Designing a minibinder against an MmcQ/YjbR family protein

The target was an MmcQ/YjbR family DNA-binding protein from Alphaproteobacteria, and the binder was a 94-residue helical miniprotein.

Target sequence: MAQTSRPRPPARKRGAGKIATAKSKARRPLSYAGIRTLALSLGLPGVTEAVSWGQPCLKAHGKLWFFWSPSENAPVFKVPFEERDMLVASAPDTFFFTAHYKNHPLVLARPDRIGRPWIRANLFRVWRELAPKRVLKKWDEEQGR

Starting binder: MSEEEIREAAFRLIEKLKELYDKLNKSSNYDPFDFDEAEEAFEELLSEFLKENNIPSEEDVDRLADIVEAYAGGLFDFINFRGFLKEVLKKINQ

This is the structural model for those sequences.
Amino acid sequence: MAQTSRPRPPARKRGAGKIATAKSKARRPLSYAGIRTLALSLGLPGVTEAVSWGQPCLKAHGKLWFFWSPSENAPVFKVPFEERDMLVASAPDTFFFTAHYKNHPLVLARPDRIGRPWIRANLFRVWRELAPKRVLKKWDEEQGR
Amino acid sequence: MSEEEIREAAFRLIEKLKELYDKLNKSSNYDPFDFDEAEEAFEELLSEFLKENNIPSEEDVDRLADIVEAYAGGLFDFINFRGFLKEVLKKINQ
């Protein structure tokens, strides 16, 4: 009786905890200026640059849209509370908040982790939420004709 | 201004800023630093304070900001207080 099954050695897996942490997601940090450039590139009406509380920010339809936290040295994004909780739970290496922001529908992101696709999608969603209904209706007609 | 005068002014300013913060926070459900009407109220407070204390220079404003940022218990960690104060000074000097 001969043993004919010789299992192949399993494909060598990199040590997921250490190697993945060392190589994953870290990249050149985004800056306020980098996110500003991205936000303006969306070509959305009603977007302005302003100074608020001594620092530069972006407004959409006259309302605060994007800003930078001086204390955390990180971008701050508007999101619903439920979405914030899901983001922090699913991607804690990227998203966080502090006690100060707990009661505000805002999330912070680590500048060396956050991806441009998420920023684009979130900024567009917030721009729509801030838009007067008339402006949004006109924009949708011009884009969806 | 002497170091003692700047320090005394800074602690008076901290008290005034905390009082305004508490007043606005109690009258709304939002952190005052999150809306434009609050920014206008703080600008007025700072403008009146700088005028009453004859503080016309950026050097004195920088020293005030050093103390306010160090001793206001983190109240201004979420804004650029030094830049905000300098913008108010510029408007006074125009």

The site on the target included a loop carrying W53 and G54, strand residues such as Q55, L64, F67 and S69, and the stretch from H100 to L106. At the start, binder F33, A38, E39, F42, I79 and F84 lay against target W53, and binder N80 made a backbone hydrogen bond with it. Binder F78 rested on target H100, while binder D31 and D34 met target H104. All structures and binding outcomes here were computed, and none was measured.

1. Carrying S28A/N29S, the binder was predicted to hold the target about as well as the starting design. These positions, at the end of binder helix 1 and in the following loop, made no lasting target contact before or after. The pose shifted, but the starting sequence remained the working design.

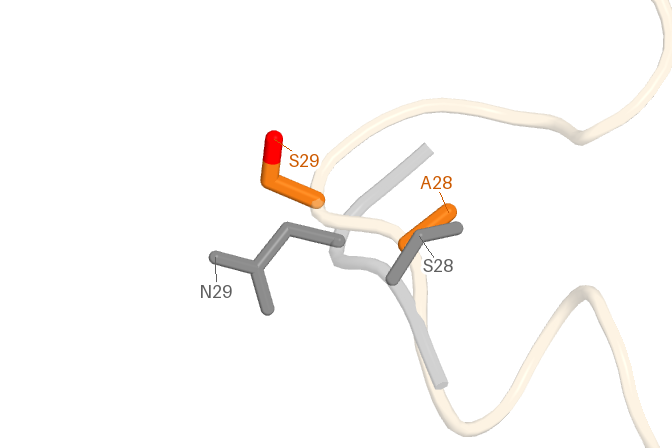
S28A/N29S, with the old binder laid onto the new pose, old side chains gray and new ones orange; target residues, blue in close-ups, are too distant to appear here. The close-ups each come from a single predicted structure, whose polar contacts are dashed; only those that persist from model to model count as bonds in the text.

2. The modelled interaction of the F42M variant lost strength against the working design. F42, on binder helix 2, had packed against target W53, and with methionine the binder could not be placed reliably. A flexible chain may have been a poor substitute for a flat ring beside the indole, and F42 stayed.

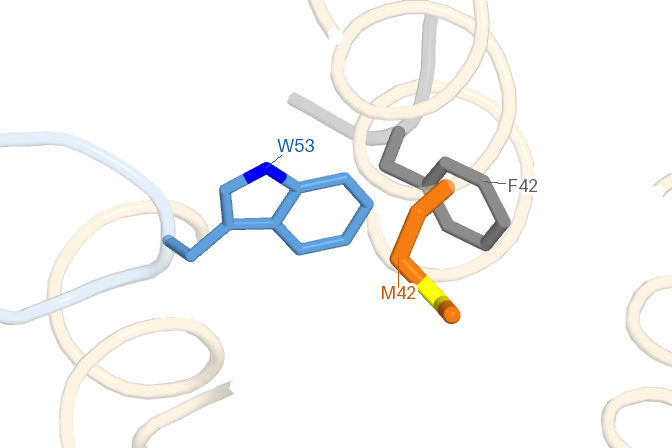
F42M beside target W53.

3. Given F78P/I79M, the binder was expected to bind far better, and this became the working design. In the binder loop after helix 3, P78 traded the phenylalanine's contact with target H100 for packing on W53 and F67 and a backbone hydrogen bond to Q55. M79, like the isoleucine, lay against target W53. The pose shifted: binder Y21 gained packing and a hydrogen bond with target H100, binder F33 reached target L64, and binder N80 lost its hydrogen bond to the target G54 backbone. Proline may have fixed the loop in a complementary shape, although neither mutation was tested alone.

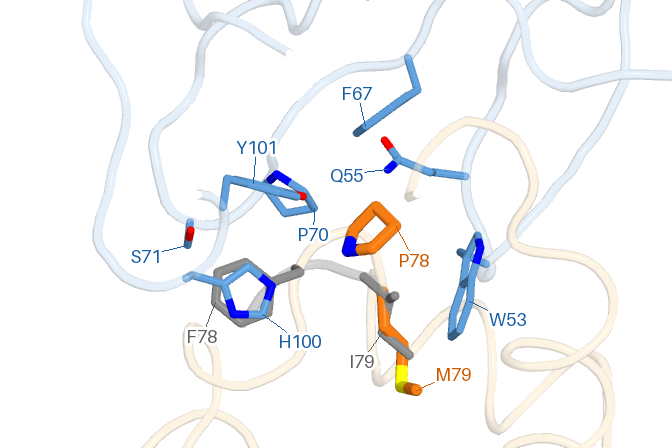
F78P/I79M with target W53, Q55, F67, H100 and their neighbours.

4. F35W/D77S, set against the working design, was far weaker in the prediction and was dropped. F35, on binder helix 2, had packed on target W53. Binder loop residue D77 had hydrogen-bonded to target S69, S71 and Y101, whose hydroxyls suit a carboxylate. No dependable pose emerged for the variant. Serine may have been too short for that network, tryptophan too bulky for its space, or both.

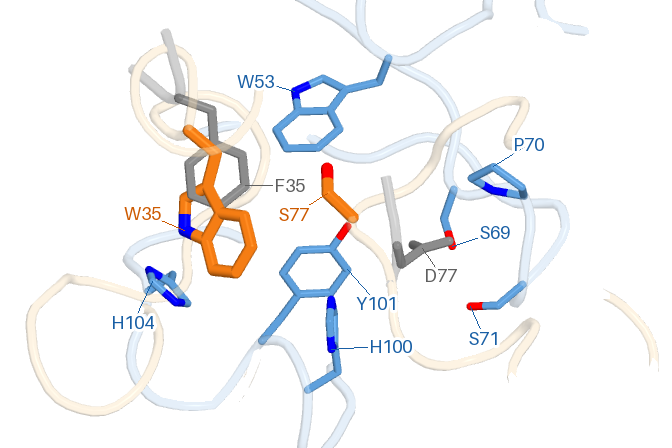
F35W/D77S laid onto the earlier design's pose, with target residues including W53, S69, S71 and Y101.

5. Applied to this binder, N25E/G83N was predicted to benefit binding, and both mutations were carried forward. On binder helix 4, G83 had only grazed target G54, whereas N83 packed against it and hydrogen-bonded to its backbone. On helix 1, position 25 went from brushing target H104 to no steady contact, and elsewhere binder D77 stopped packing on target H100. An amide reaching the exposed glycine backbone was a plausible explanation, but its effect was not isolated.

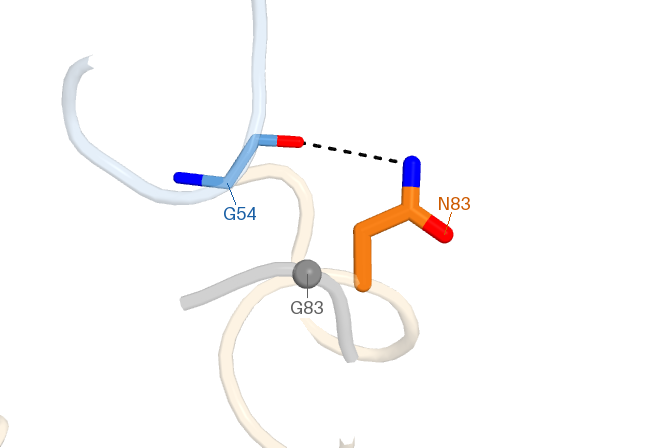
G83N beside target G54.

6. The A38E/F76L variant's predicted affinity stayed about level with the working design, and the pair was not adopted. On binder helix 2, E38 packed against target W53 as alanine had. On helix 3, L76 gave up the phenylalanine's glancing contact with target H100. Either both mutations mattered little here or their effects cancelled.

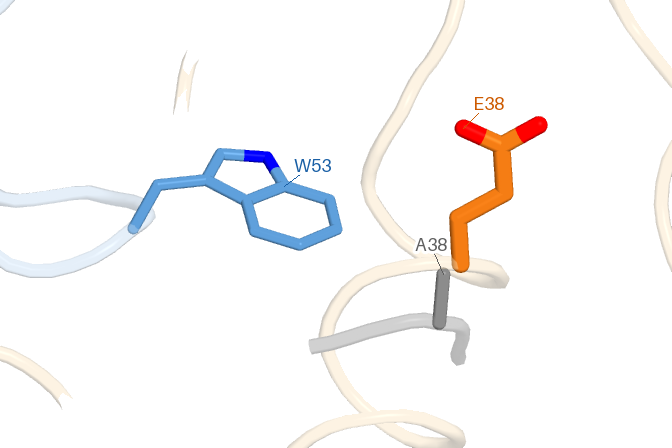
A38E beside target W53.

7. Carrying A38E/N83G, the binder formed a weaker computed interaction than the working design, which was retained. E38 again lay against target W53, while G83 lost the asparagine's hydrogen bond and most of its contact with target G54. New packing of binder D77 on target H100 and binder N80 on target Q55 did not compensate. This fitted a useful role for N83, though the glutamate may have had its own cost.

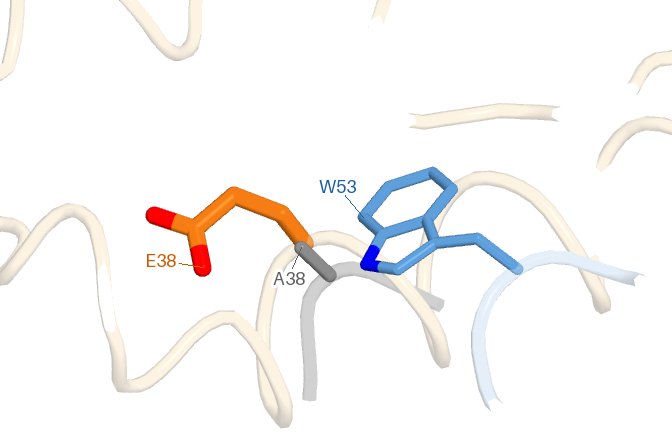
A38E, from the A38E/N83G variant, with target W53.

8. The modelled interaction of the P78I/M79I variant lost a great deal of strength, and the pair was set aside. I78 kept the backbone hydrogen bond to target Q55 and the contact with F67, but packed on Y101 instead of W53. I79 still touched target W53. Although binder E39 gained a hydrogen bond to target S52, binder D77 lost those to target S69 and the S71 backbone and came near the like charge of target E72. The P78/M79 pair therefore seemed to help position the neighbouring aspartate.

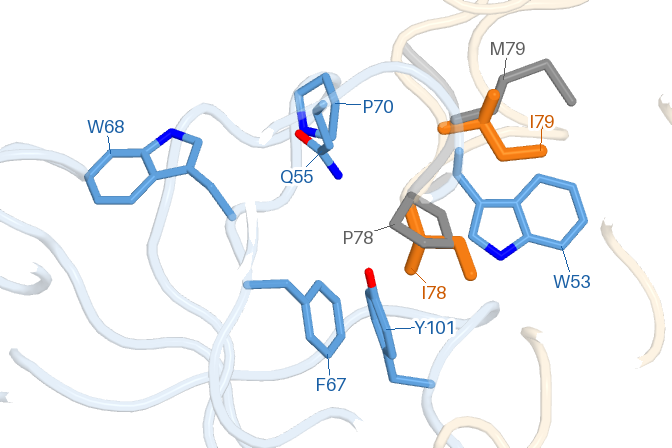
P78I/M79I with target residues including W53, Q55, F67 and Y101.

9. Given S28A/P32K, the binder was expected to bind better, and this became the working design. Position 28 stayed clear of the target, and K32, in the loop before binder helix 2, lost the proline's packing on target H104. That histidine instead gained hydrogen bonds from binder Y21 and E25 and packing from binder F33, while binder Y30 left it. F33 also withdrew from target L64 and F67. The benefit looked indirect, perhaps a rearrangement of the loop once its proline was gone, though a share for A28 could not be excluded.

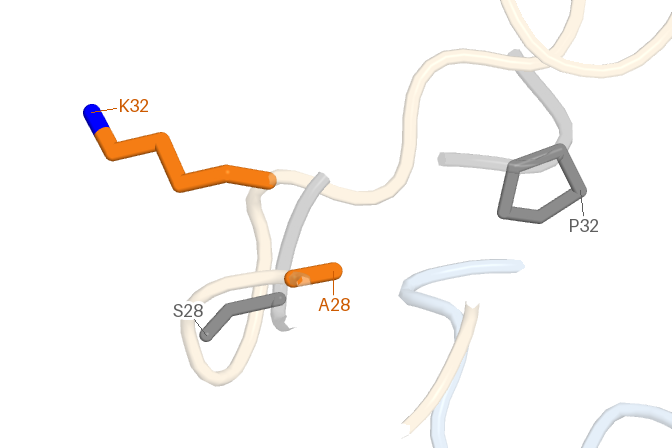
S28A/P32K, with the old binder laid onto the new pose and no target residue near enough to draw.

10. N80R/F84I, compared with the working design, was computed to be far weaker and was not kept. Binder loop residue N80 had paired backbone to backbone with target W53 and packed on G54, and F84 on binder helix 4 had covered both. The variant had no convincing placement. A long arginine may have crowded this close approach, or branched isoleucine may have failed to replace the ring.

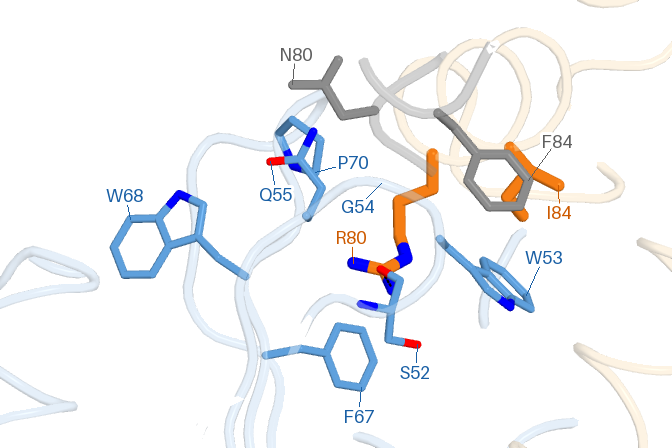
N80R/F84I with target S52, W53, G54, Q55 and nearby residues.

11. Applied alone, D77G was predicted to be highly detrimental, so the aspartate stayed. Its hydrogen bonds to target S69, S71 and Y101 and its backbone bond to H100 gave way to just a backbone bond to Y101. Binder F35 also came off target W53 and Y101. This single mutation suggested that D77 anchored the interface beyond its own polar contacts, although glycine may also have loosened the loop.

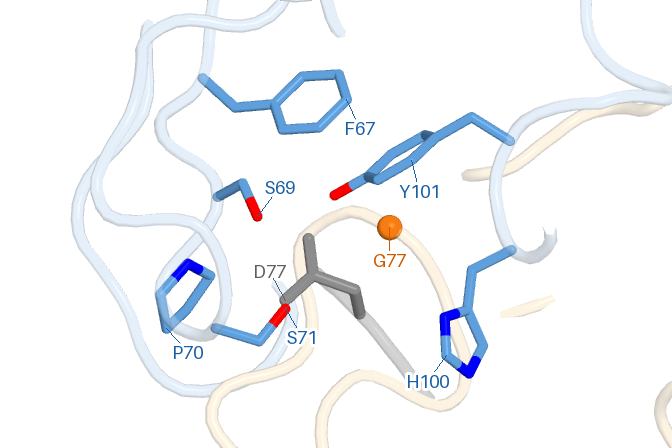
D77G with target F67, S69, P70, S71, H100 and Y101.

12. The M79Y/E87F variant's predicted affinity sank far below that of the working design, and it was discarded. M79 had packed on target W53, while E87, on binder helix 4, had only skimmed target V51 and G54. With no trustworthy pose, the new contacts were unknown. A rigid tyrosine might not fit where methionine could bend, but F87 could also have been responsible.

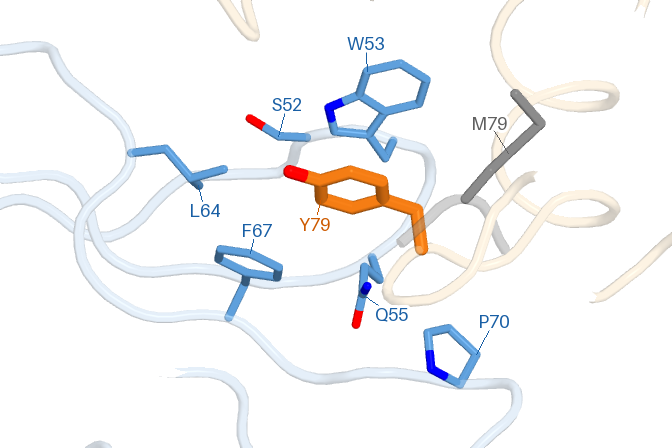
M79Y laid onto the earlier design's pose, with target residues including W53, Q55, L64 and F67.

13. Carrying D77N/F84L, the binder formed a far weaker predicted interaction, and the working design stood. Again the complex could not be modelled with confidence. Asparagine kept the aspartate's size but lacked the charge that probably strengthened its bonds to target S69, S71 and Y101. Leucine removed the aromatic face that had covered target W53 and G54. Either change could have caused the loss.

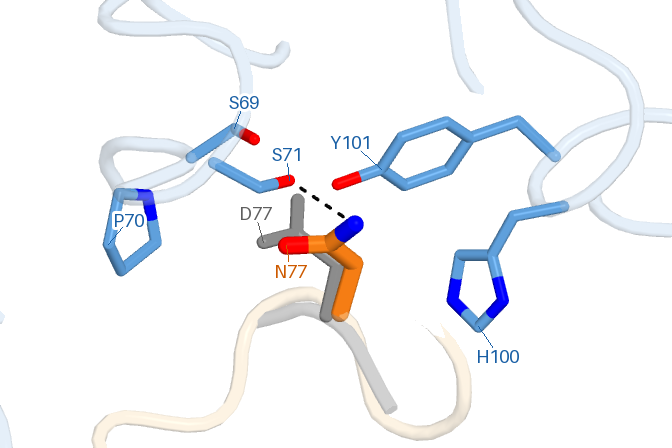
D77N with target S69, P70, S71, H100 and Y101.

14. The computed interaction of the F35M/M79I variant lost much of the working design's strength, and neither mutation was retained. Binder F35 had by now settled among target W53, L64, Y101, H104 and L106. M35 kept W53 and L64 and picked up target F67, but no longer reached the others. I79 still packed on target W53. The ring's bridging of the site may have mattered, though the isoleucine could have contributed to the loss.

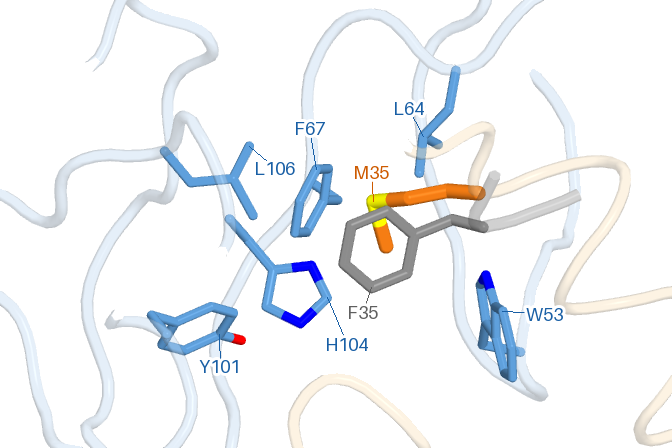
F35M with target W53, L64, F67, Y101, H104 and L106.

15. Given Y21P/G74S, the binder was expected to bind far worse, and the pair was dropped. Y21, on binder helix 1, had packed on target H100 and hydrogen-bonded to H104; proline did neither and may have distorted the helix. On helix 3, S74 grazed target S71 as glycine had, but no longer H100. Hydrogen bonds from binder E25 to target H104 and from the binder L75 backbone to target H100 also disappeared. New packing by binder F76 and D77 did not make up the difference.

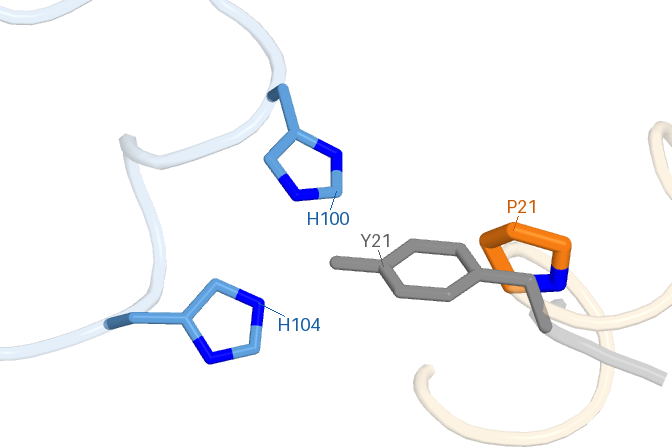
Y21P with target H100 and H104.

16. F76L, set against the working design, was stronger in the prediction and was carried forward. Both side chains on binder helix 3 only brushed target H100, so the contacts did not explain the gain. The same mutation had brought no benefit alongside A38E, perhaps because the glutamate offset it or because the binder had since changed.

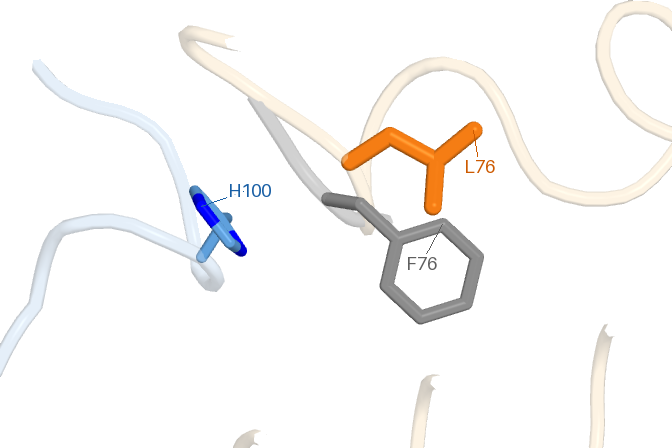
F76L beside target H100.

17. Applied to this binder, D77G/N83G was predicted to harm binding severely and was rejected. G77 replaced the network around target S69, S71 and Y101 with only a backbone bond to Y101, and G83 scarcely reached target G54. Binder E25 moved from target H104 to N103, binder Y30 met target F81, and binder F35 left target Y101. Since D77G alone had been very costly, the share due to N83G was unclear.

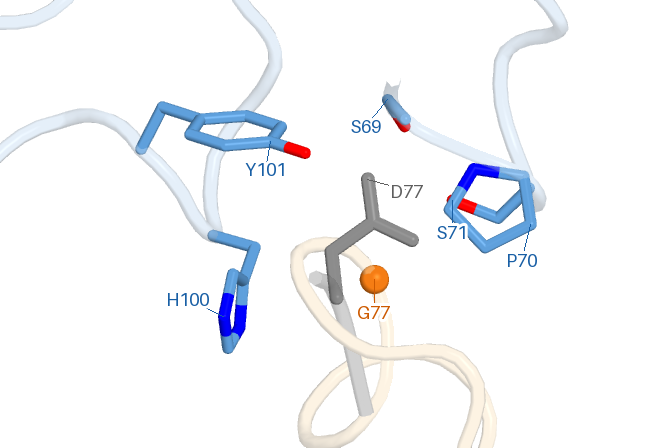
D77G with target S69, P70, S71, H100 and Y101.

18. The F84Y variant's predicted affinity stayed about level with the working design, which kept F84. Tyrosine covered target W53 and G54 as phenylalanine had, suggesting that the ring sufficed and the hydroxyl was tolerated. Binder F35 lost its contact with target L106, and binder N83 its hydrogen bond to target G54, so neither interaction appeared indispensable.

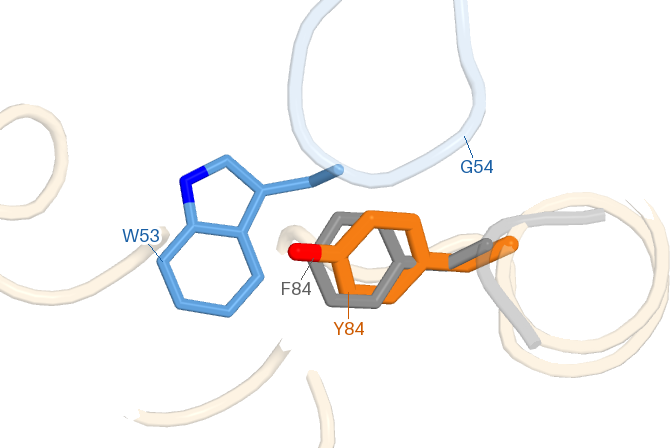
F84Y with target W53 and G54.

The best design overall was variant 16, which differed from the start by N25E/S28A/P32K/F76L/F78P/I79M/G83N. It was predicted to bind far better than the starting binder, and its interface was modelled with confidence.

Final binder: MSEEEIREAAFRLIEKLKELYDKLEKSANYDKFDFDEAEEAFEELLSEFLKENNIPSEEDVDRLADIVEAYAGGLLDPMNFRNFLKEVLKKINQ

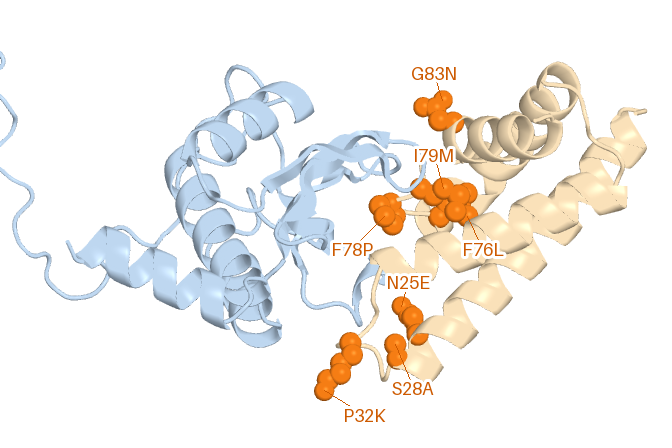
The whole final complex, with the target pale blue, the binder pale orange and side chains that differ from the start as orange spheres.

The predictions favored a binder that enclosed target W53 in mostly hydrophobic side chains: phenylalanine at binder positions 35 and 42, phenylalanine or tyrosine at 84, and proline with methionine at 78 and 79. Around this core, the binder N80 backbone paired with target W53, and designs with asparagine at 83, against target G54, fared better than those with glycine. The clearest polar preference was for aspartate at binder position 77, facing the hydroxyls of target S69, S71 and Y101.

At the edges, the favored design placed binder Y21 against target H100 and H104 and binder E25 against H104. Binder D36 formed a salt bridge with target K59, although it was never varied. Leucine at binder position 76 and the A28/K32 pair were also favored, despite making little or no direct contact.

The predictions disfavored removing the binder's D77 carboxylate or replacing F42 with methionine. They also went against variants that changed binder F35, N80 or the P78/M79 pair, put an aliphatic residue at 84, or introduced proline at 21, though each of those warnings came from mutations made in pairs.